# Shaping a minibinder for a Cytophagales protein

An aspartate juts from a helix of the target, offering both a negative charge and a backbone carbonyl to a partner. The target is a thiamine-binding protein domain-containing protein from Cytophagales, possibly just one domain of it, and the binder is an 87-residue helical minibinder.

Target sequence: MEIINLGIQIVPKSKTQESYSLVDKAIEVIQDSGVKFEVTPFETVMEGPQEQLMAIAMEAQNAVFNAGAEEVLIYYRIHIRKDSNVTIDEKTDKYRNK

Starting binder: SERAKIEGIIERRLGRFTDYLRQQPDGNGEAEAEDVEAIAAIGDLDERIAALQAEKDKADDLLVRYYYLRLIQLAEELKAAEEAERQ

Folding the sequences together gives this model.
């Protein structure tokens, strides 16, 4: 199973809960998953086997609803190569090592 | 300690998994949650991993399969941490 990058952005809607606290619940799920991830101002990017990342995304969505969201708008971005892995580092390393 | 960190993560993951099972609309969720709790209490890590793998192999639900996979990964990390402490 090839390693992919999967970006997820959750935009929750609730009459009773603040949006950032709901997003924090999704990030907690991702933190507890053990996969490599990076939080950005727009999305969280995960790195791992596609089937595993899809399951983590489902758990994150469930966590947001369980925390009080009444609806969510979710954006997924997926980067897959047919016969090789995709990594976060290949995109970002040259910009981090100053 | 490294073992204590891993055991804490296992407890959180077990809680999320059993909550998910108990929320399922069919009548099997409580029994499945109790089975998972019993498996997670197996002291011998090789025996625990084998039991977790057997349940994962039977599961069709994507999230259930992931919940078992994560517990397997953590049990393997715990086993490695225990081996490191014997040195």
């Amino acid at each position: 199973m090839e390693i992919i990058n999967l970006g997820i952005q959750i935009v929750p809607k609730s009459k009773t809960q603040e949006s950032y606290s709901l997003v924090d619940k999704a990030i907690e799920v991702i933190q507890d998953s053990g996969v490599k991830f990076e939080v950005t101002p727009f999305e969280t990017v995960m790195e791992g086997p596609q089937e595993q990342l899809m399951a983590i995304a489902m758990e994150a969505q469930n966590a947001v609803f369980n925390a009080g969201a009444e609806e969510v708008l979710i954006y997924y971005r997926i980067h897959i190569r047919k016969d090789s892995n995709v990594t976060i580092d290949e995109k970002t390393d040259k910009y981090r090592n100053k | 300690s490294e073992r204590a960190k891993i055991e804490g993560i296992i407890e959180r993951r077990l809680g999320r998994f059993t909550d998910y099972l108990r929320q399922q609309p069919d009548g099997n969720g409580e029994a499945e949650a109790e089975d998972v709790e019993a498996i997670a209490a197996i002291g011998d890590l090789d025996e625990r991993i084998a039991a977790l793998q057997a349940e994962k192999d039977k599961a069709d639900d994507l999230l259930v399969r992931y919940y078992y996979l994560r517990l397997i990964q953590l049990a393997e990390e715990l086993k490695a941490a225990e081996e490191a402490e014997r040195q």

That aspartate is D32. Binder helix 1 meets it with R12, R13 and R16, while helix 4 lies against target S33 and the stretch from E51 to E59. All structures and effects on binding here are computed, not measured. Each round mutates the incumbent, the best design so far.

## Round 1: R16G and R70F

Is R16G with R70F a stronger binder, a weaker binder, or no change?

Prediction: A much weaker binder.

In the incumbent, R16 on helix 1 forms a salt bridge with target D32. R70 on helix 4 hydrogen-bonds to the backbone of target D32 and S33 and rests against S33. Neither new side chain can supply those bonds, and glycine may also loosen the helix. No reliable pose emerges.

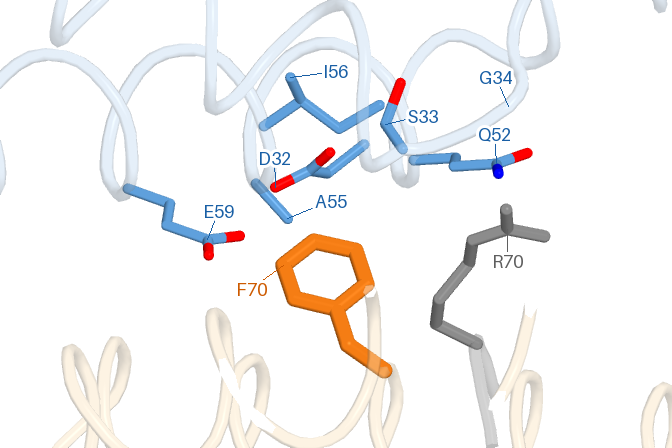
R70F near target D32, S33 and I56, with the old side chain gray, the new one orange and target residues blue. Dashes in these pictures mark polar contacts in a single prediction; the text goes by what most predictions agree on, which may be fewer bonds.

## Round 2: L63E and R70Q

A colleague expects L63E with R70Q to bind more poorly than the incumbent. Do the calculations agree?

Prediction: Yes, far more poorly.

L63 on helix 4 nestles against target A55 and E59, so a glutamate there would probably repel E59. Glutamine at 70 can donate hydrogen bonds but lacks arginine's reach and charge. Either could explain why the pose becomes uncertain.

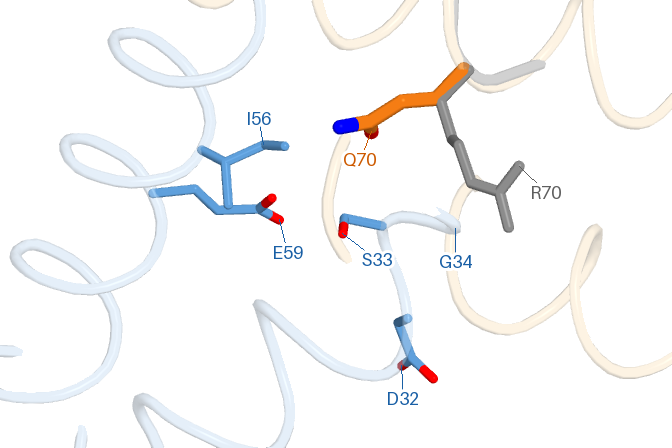
R70Q, laid onto the incumbent's pose, near target D32, S33 and G34.

## Round 3: R16Y and Y66F

Is the R16Y, Y66F variant predicted to bind more strongly?

Prediction: No, it appears much weaker.

Tyrosine at 16 cannot keep the salt bridge to target D32. Y66 on helix 4 lies across target Q52, A55 and I56, and phenylalanine removes only its hydroxyl. The lost charge is the more obvious suspect, but the mutations are not separated and no dependable pose remains.

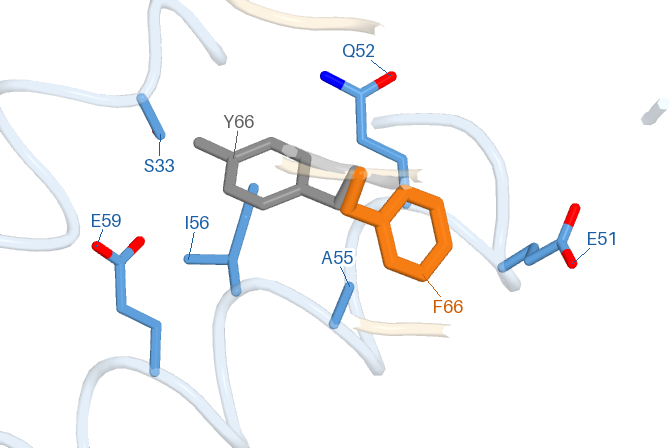
Y66F, overlaid on the incumbent's pose, beside target Q52, A55 and I56.

## Round 4: L63F and Q73D

Would L63F with Q73D be a step backward?

Prediction: Yes, binding worsens sharply.

Both sit on helix 4. Phenylalanine may be too bulky for leucine's place against target A55 and E59. Q73 only grazes target S33 and Q52, but aspartate brings negative charge toward an already acidic face. The variant has no convincing placement.

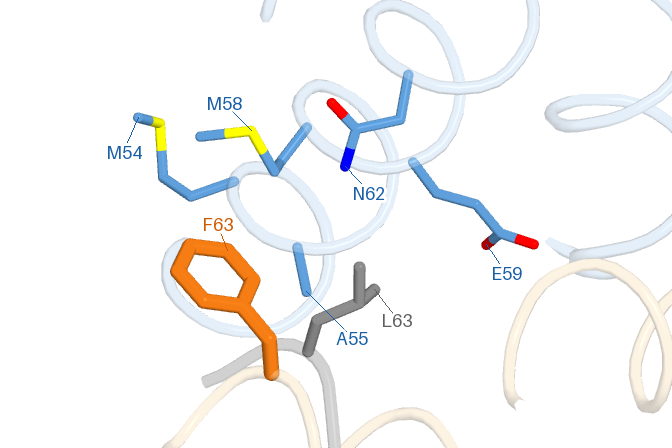
L63F beside target A55, M58 and E59.

## Round 5: E11R and D60S

Are E11R and D60S worth making?

Prediction: Not for binding; little change is expected.

Neither position 11 on helix 1 nor position 60 in a loop holds a steady target contact, before or after. Binder R13 trades its packing on target D32 for a salt bridge, to no clear benefit. The starting design stays the incumbent.

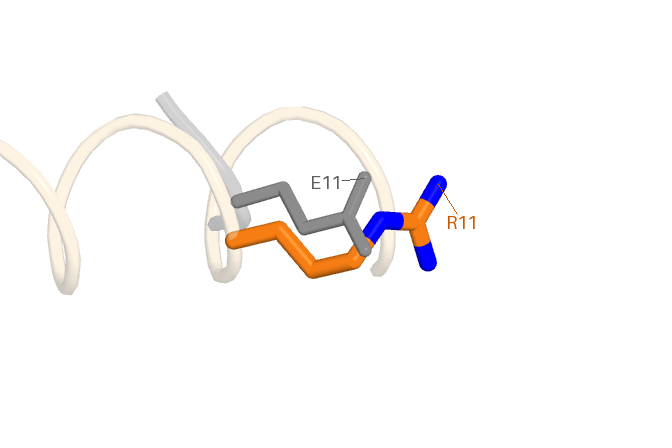
E11R, with no target residue close enough to draw.

## Round 6: R13M and R70M

In which direction do R13M and R70M push binding?

Prediction: Downward.

On helix 1, M13 still leans on target D32 but loses R13's salt bridge to E59. M70 still touches target S33 but gives up the backbone hydrogen bonds. Binder I9, R12 and R16 gain packing on target D32, E28 and V29 respectively, which apparently cannot make up for the lost polar bonds.

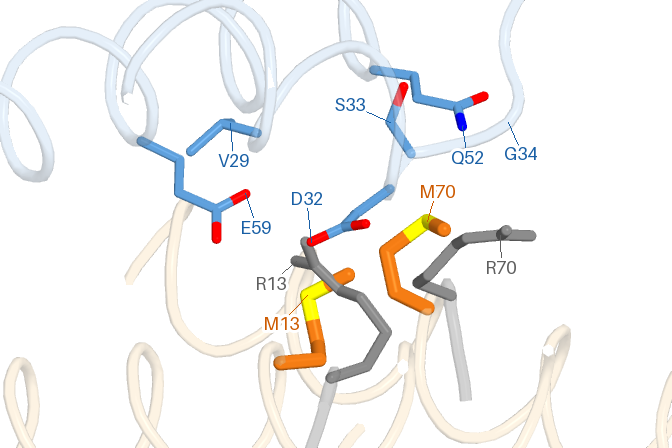
R13M and R70M near target D32, S33 and E59.

## Round 7: D61E and V64T

Where does D61E with V64T belong: stronger, weaker or unchanged?

Prediction: Stronger.

Loop position 61 and helix 4 position 64 have no lasting contact with the target in either form, so contacts do not explain the gain. An effect on how helix 4 begins is possible. Both mutations pass into the new incumbent.

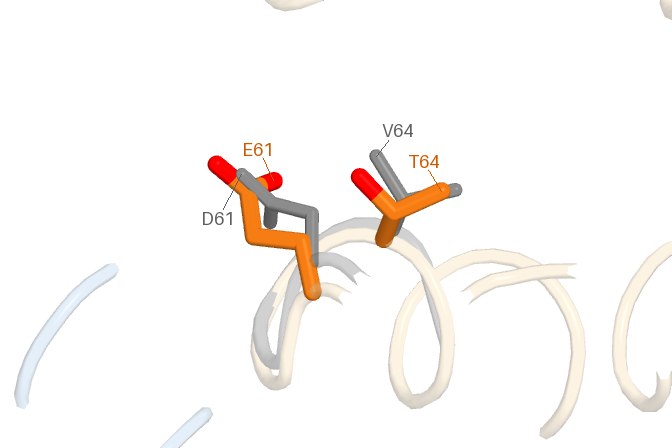
D61E and V64T, with no target residue near enough to show.

## Round 8: A54V and Y68F

Is a colleague right to expect poorer binding from A54V with Y68F?

Prediction: Yes, binding falls.

Binder positions 54 on helix 3 and 68 on helix 4 stay off the interface, leaving no contact to blame. Valine suits a helix less well than alanine, and the tyrosine hydroxyl may serve the binder's own fold.

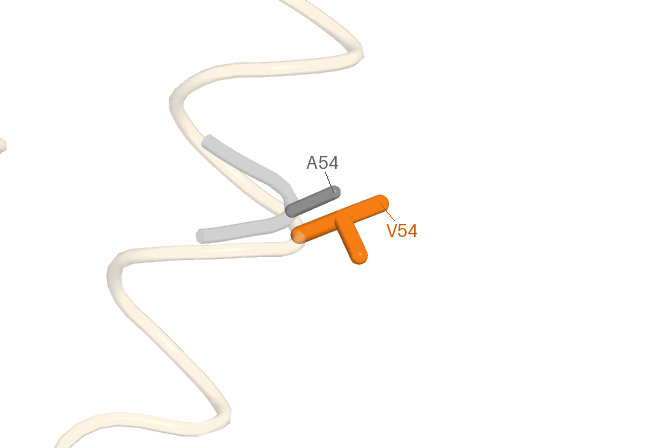
A54V, with no target residue in drawing range.

## Round 9: D35L and A40V

Is the D35L, A40V variant expected to bind more strongly?

Prediction: No, it appears comparable.

Both mutations make helix 2 more hydrophobic, but neither position engages the target before or after. The added nonpolar surface has no target partner, and neither mutation is kept.

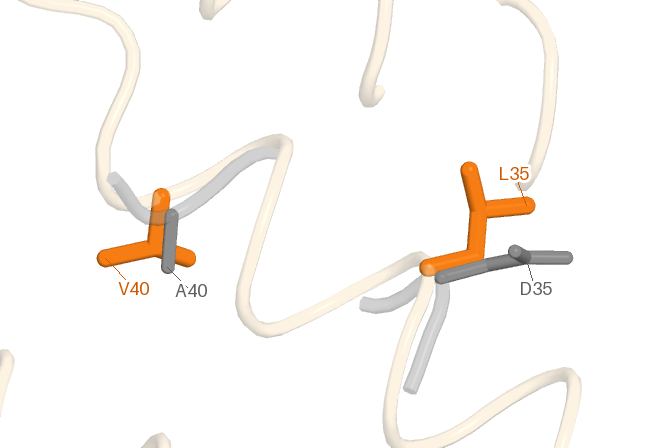
D35L and A40V, with no target residue nearby.

## Round 10: R65I and Y67E

Would R65I with Y67E set the binder back?

Prediction: Yes, by a long way.

On helix 4, R65 has no steady target contact, whereas Y67 both lies against target E59 and hydrogen-bonds to it. Glutamate replaces that partner with a like charge, a plausible reason why no trustworthy pose is found. R65I may contribute too.

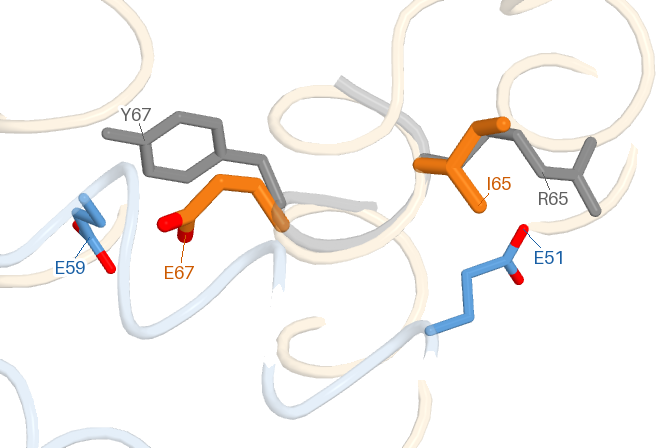
Y67E and R65I, laid onto the incumbent's pose, with target E51 and E59.

## Round 11: Y20W, R70M and Q73L

Is it worth combining Y20W, R70M and Q73L?

Prediction: Probably not; binding is expected to fall steeply.

Y20 on helix 1 just brushes target N62, and Q73 skims S33 and Q52. Methionine again removes R70's backbone bonds. A pose survived R70M in round 6 but is unresolved here, so the larger ring at 20 or the leucine at 73 may add to the damage.

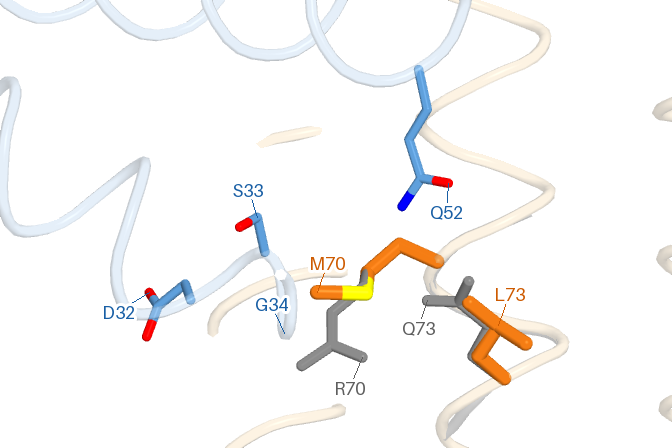
R70M and Q73L, overlaid on the incumbent's pose, near target D32, S33 and Q52.

## Round 12: A40D and L69Y

Which way do A40D and L69Y move binding?

Prediction: Down.

In the incumbent, L69 on helix 4 scarcely reaches target Q52, while tyrosine packs against it. That extra contact does not explain a loss. Aspartate at 40, away from the target, may unsettle helix 2, or the ring at 69 may carry a hidden cost.

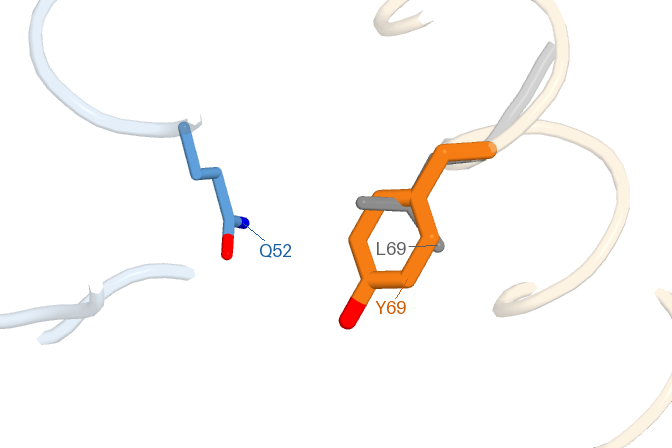
L69Y beside target Q52.

## Round 13: R12H and Y67Q

Does R12H with Y67Q sort as stronger, weaker or unchanged?

Prediction: Far weaker.

R12 on helix 1 rests on target D32 and forms a salt bridge with it. Histidine is shorter and mostly neutral. Glutamine at 67 avoids the charge clash of round 10 but still lacks the ring that covers target E59. The binder's placement becomes unclear.

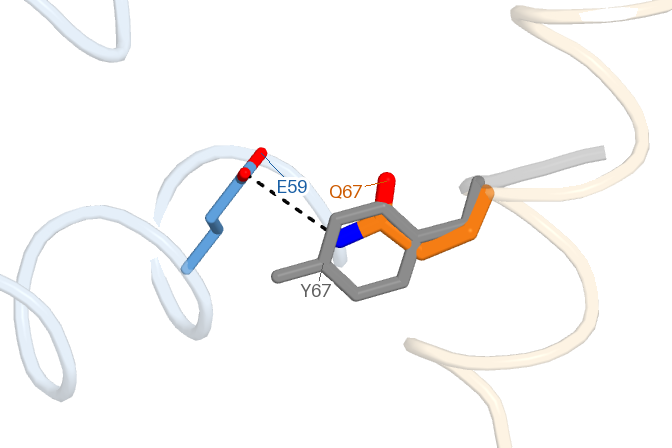
Y67Q beside target E59.

## Round 14: R13M, A40V and K56Y

A colleague suspects that R13M, A40V and K56Y together bind more poorly. Is that the forecast?

Prediction: No, they bind more strongly.

M13 gives up R13's salt bridge to target E59 and only grazes D32 and E59. Binder R16 now bridges to E59, while I9 settles on target D32 and R12 on E28. V40 on helix 2 and Y56 on helix 3 make no steady target contact.

No single mutation can take the credit, but the contrast with round 6 suggests that R70M was the costly change there. All three are carried forward.

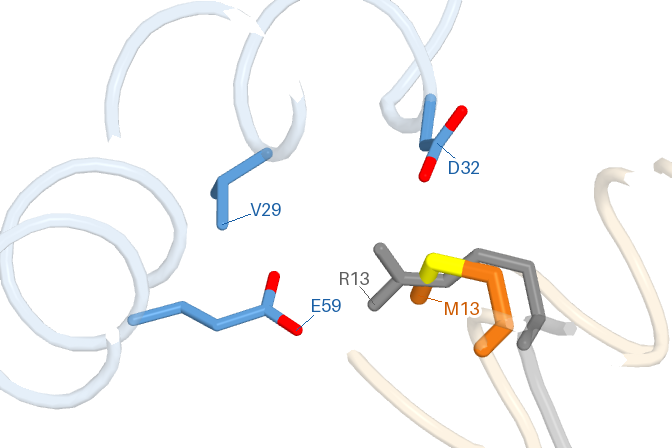
R13M near target V29, D32 and E59.

## Round 15: R12A and Y66M

Is stronger binding predicted for R12A with Y66M?

Prediction: No, it looks much weaker.

Alanine removes R12's salt bridge to target D32 and its packing on E28. Flexible methionine is probably a poor substitute for Y66's flat ring over target Q52, A55 and I56. With both helices altered, no credible pose results.

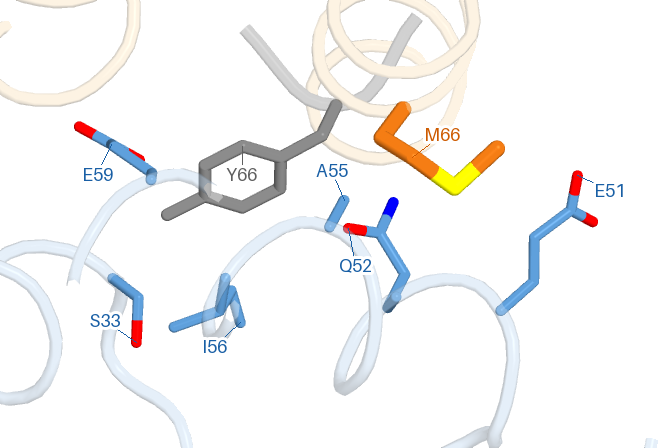
Y66M beside target Q52, A55 and I56.

## Round 16: D19L and D60T

Would D19L with D60T be a step backward?

Prediction: No, a step forward.

D19 on helix 1 has no steady target contact, but leucine there packs on target N66. It plausibly extends the interface while removing a negative charge near an acidic surface. T60 in the loop stays clear of the target, though it could help indirectly. Both join the incumbent.

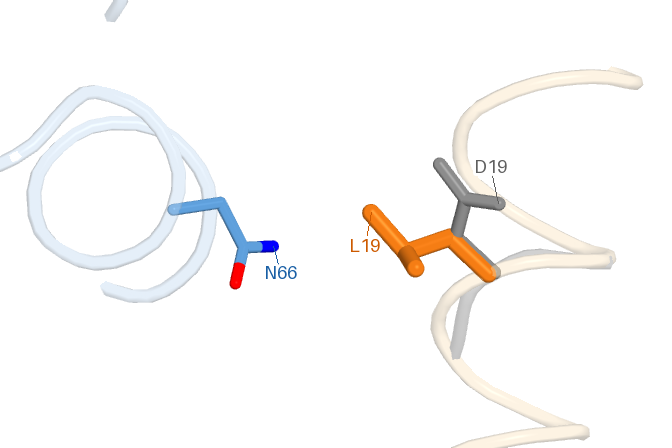
D19L beside target N66.

## Round 17: R12A, L62V and R70I

Are R12A, L62V and R70I worth adopting?

Prediction: Probably not; a large loss of binding is expected.

L62 on helix 4 fits among target E51, M54, A55 and M58, and the shorter valine probably fills that space less well. R12's salt bridge and R70's backbone bonds are also forfeited. No firm pose is obtained, and the blame cannot be divided.

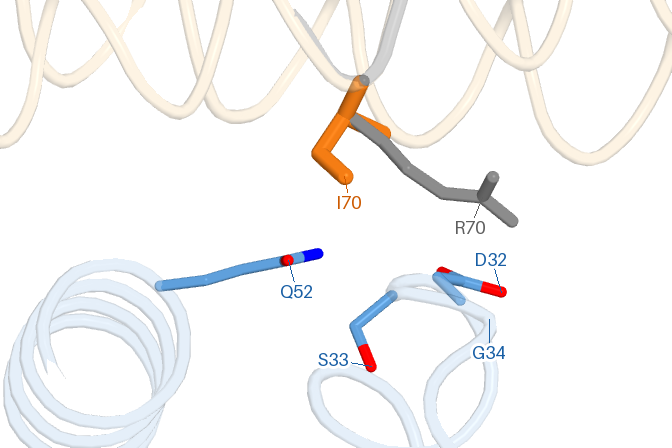
R70I, laid onto the incumbent's pose, near target D32, S33 and G34.

## What this target wants

The best design comes from round 16 and carries R13M, D19L, A40V, K56Y, D60T, D61E and V64T. It is predicted to bind far better than the start, with a confidently modelled interface.

Final binder: SERAKIEGIIERMLGRFTLYLRQQPDGNGEAEAEDVEAIVAIGDLDERIAALQAEYDKATELLTRYYYLRLIQLAEELKAAEEAERQ

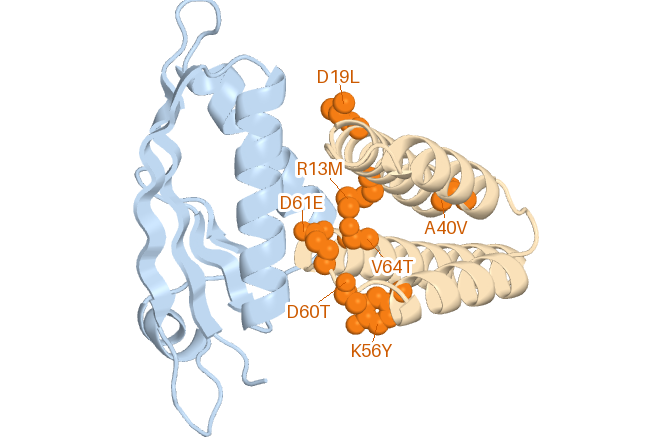
The final complex, with the target pale blue, the binder pale orange and side chains that differ from the start as orange spheres.

On helix 1, the predictions favor long, positive side chains at 12 and 16. In the final model, R12 forms a salt bridge with target D32, and R16 with E28, D32 and E59. Position 13 can do without its charge. I9 packs on D32, and at the edge L19 packs on target N66 while Q23 hydrogen-bonds to it.

On helix 4, they favor leucines at 62 and 63 against target A55 and M58, tyrosine at 66 over Q52, A55 and I56, and tyrosine at 67 bonded to E59. Position 70 appears to need arginine to reach the backbone of D32 and S33.

The predictions argue against removing R12, R16 or R70, resizing those leucines, replacing those tyrosines, or placing acids near target E59. Because mutations always come in groups, these preferences are inferences. Positions away from the interface also deserve attention, since changes there move predicted binding in both directions.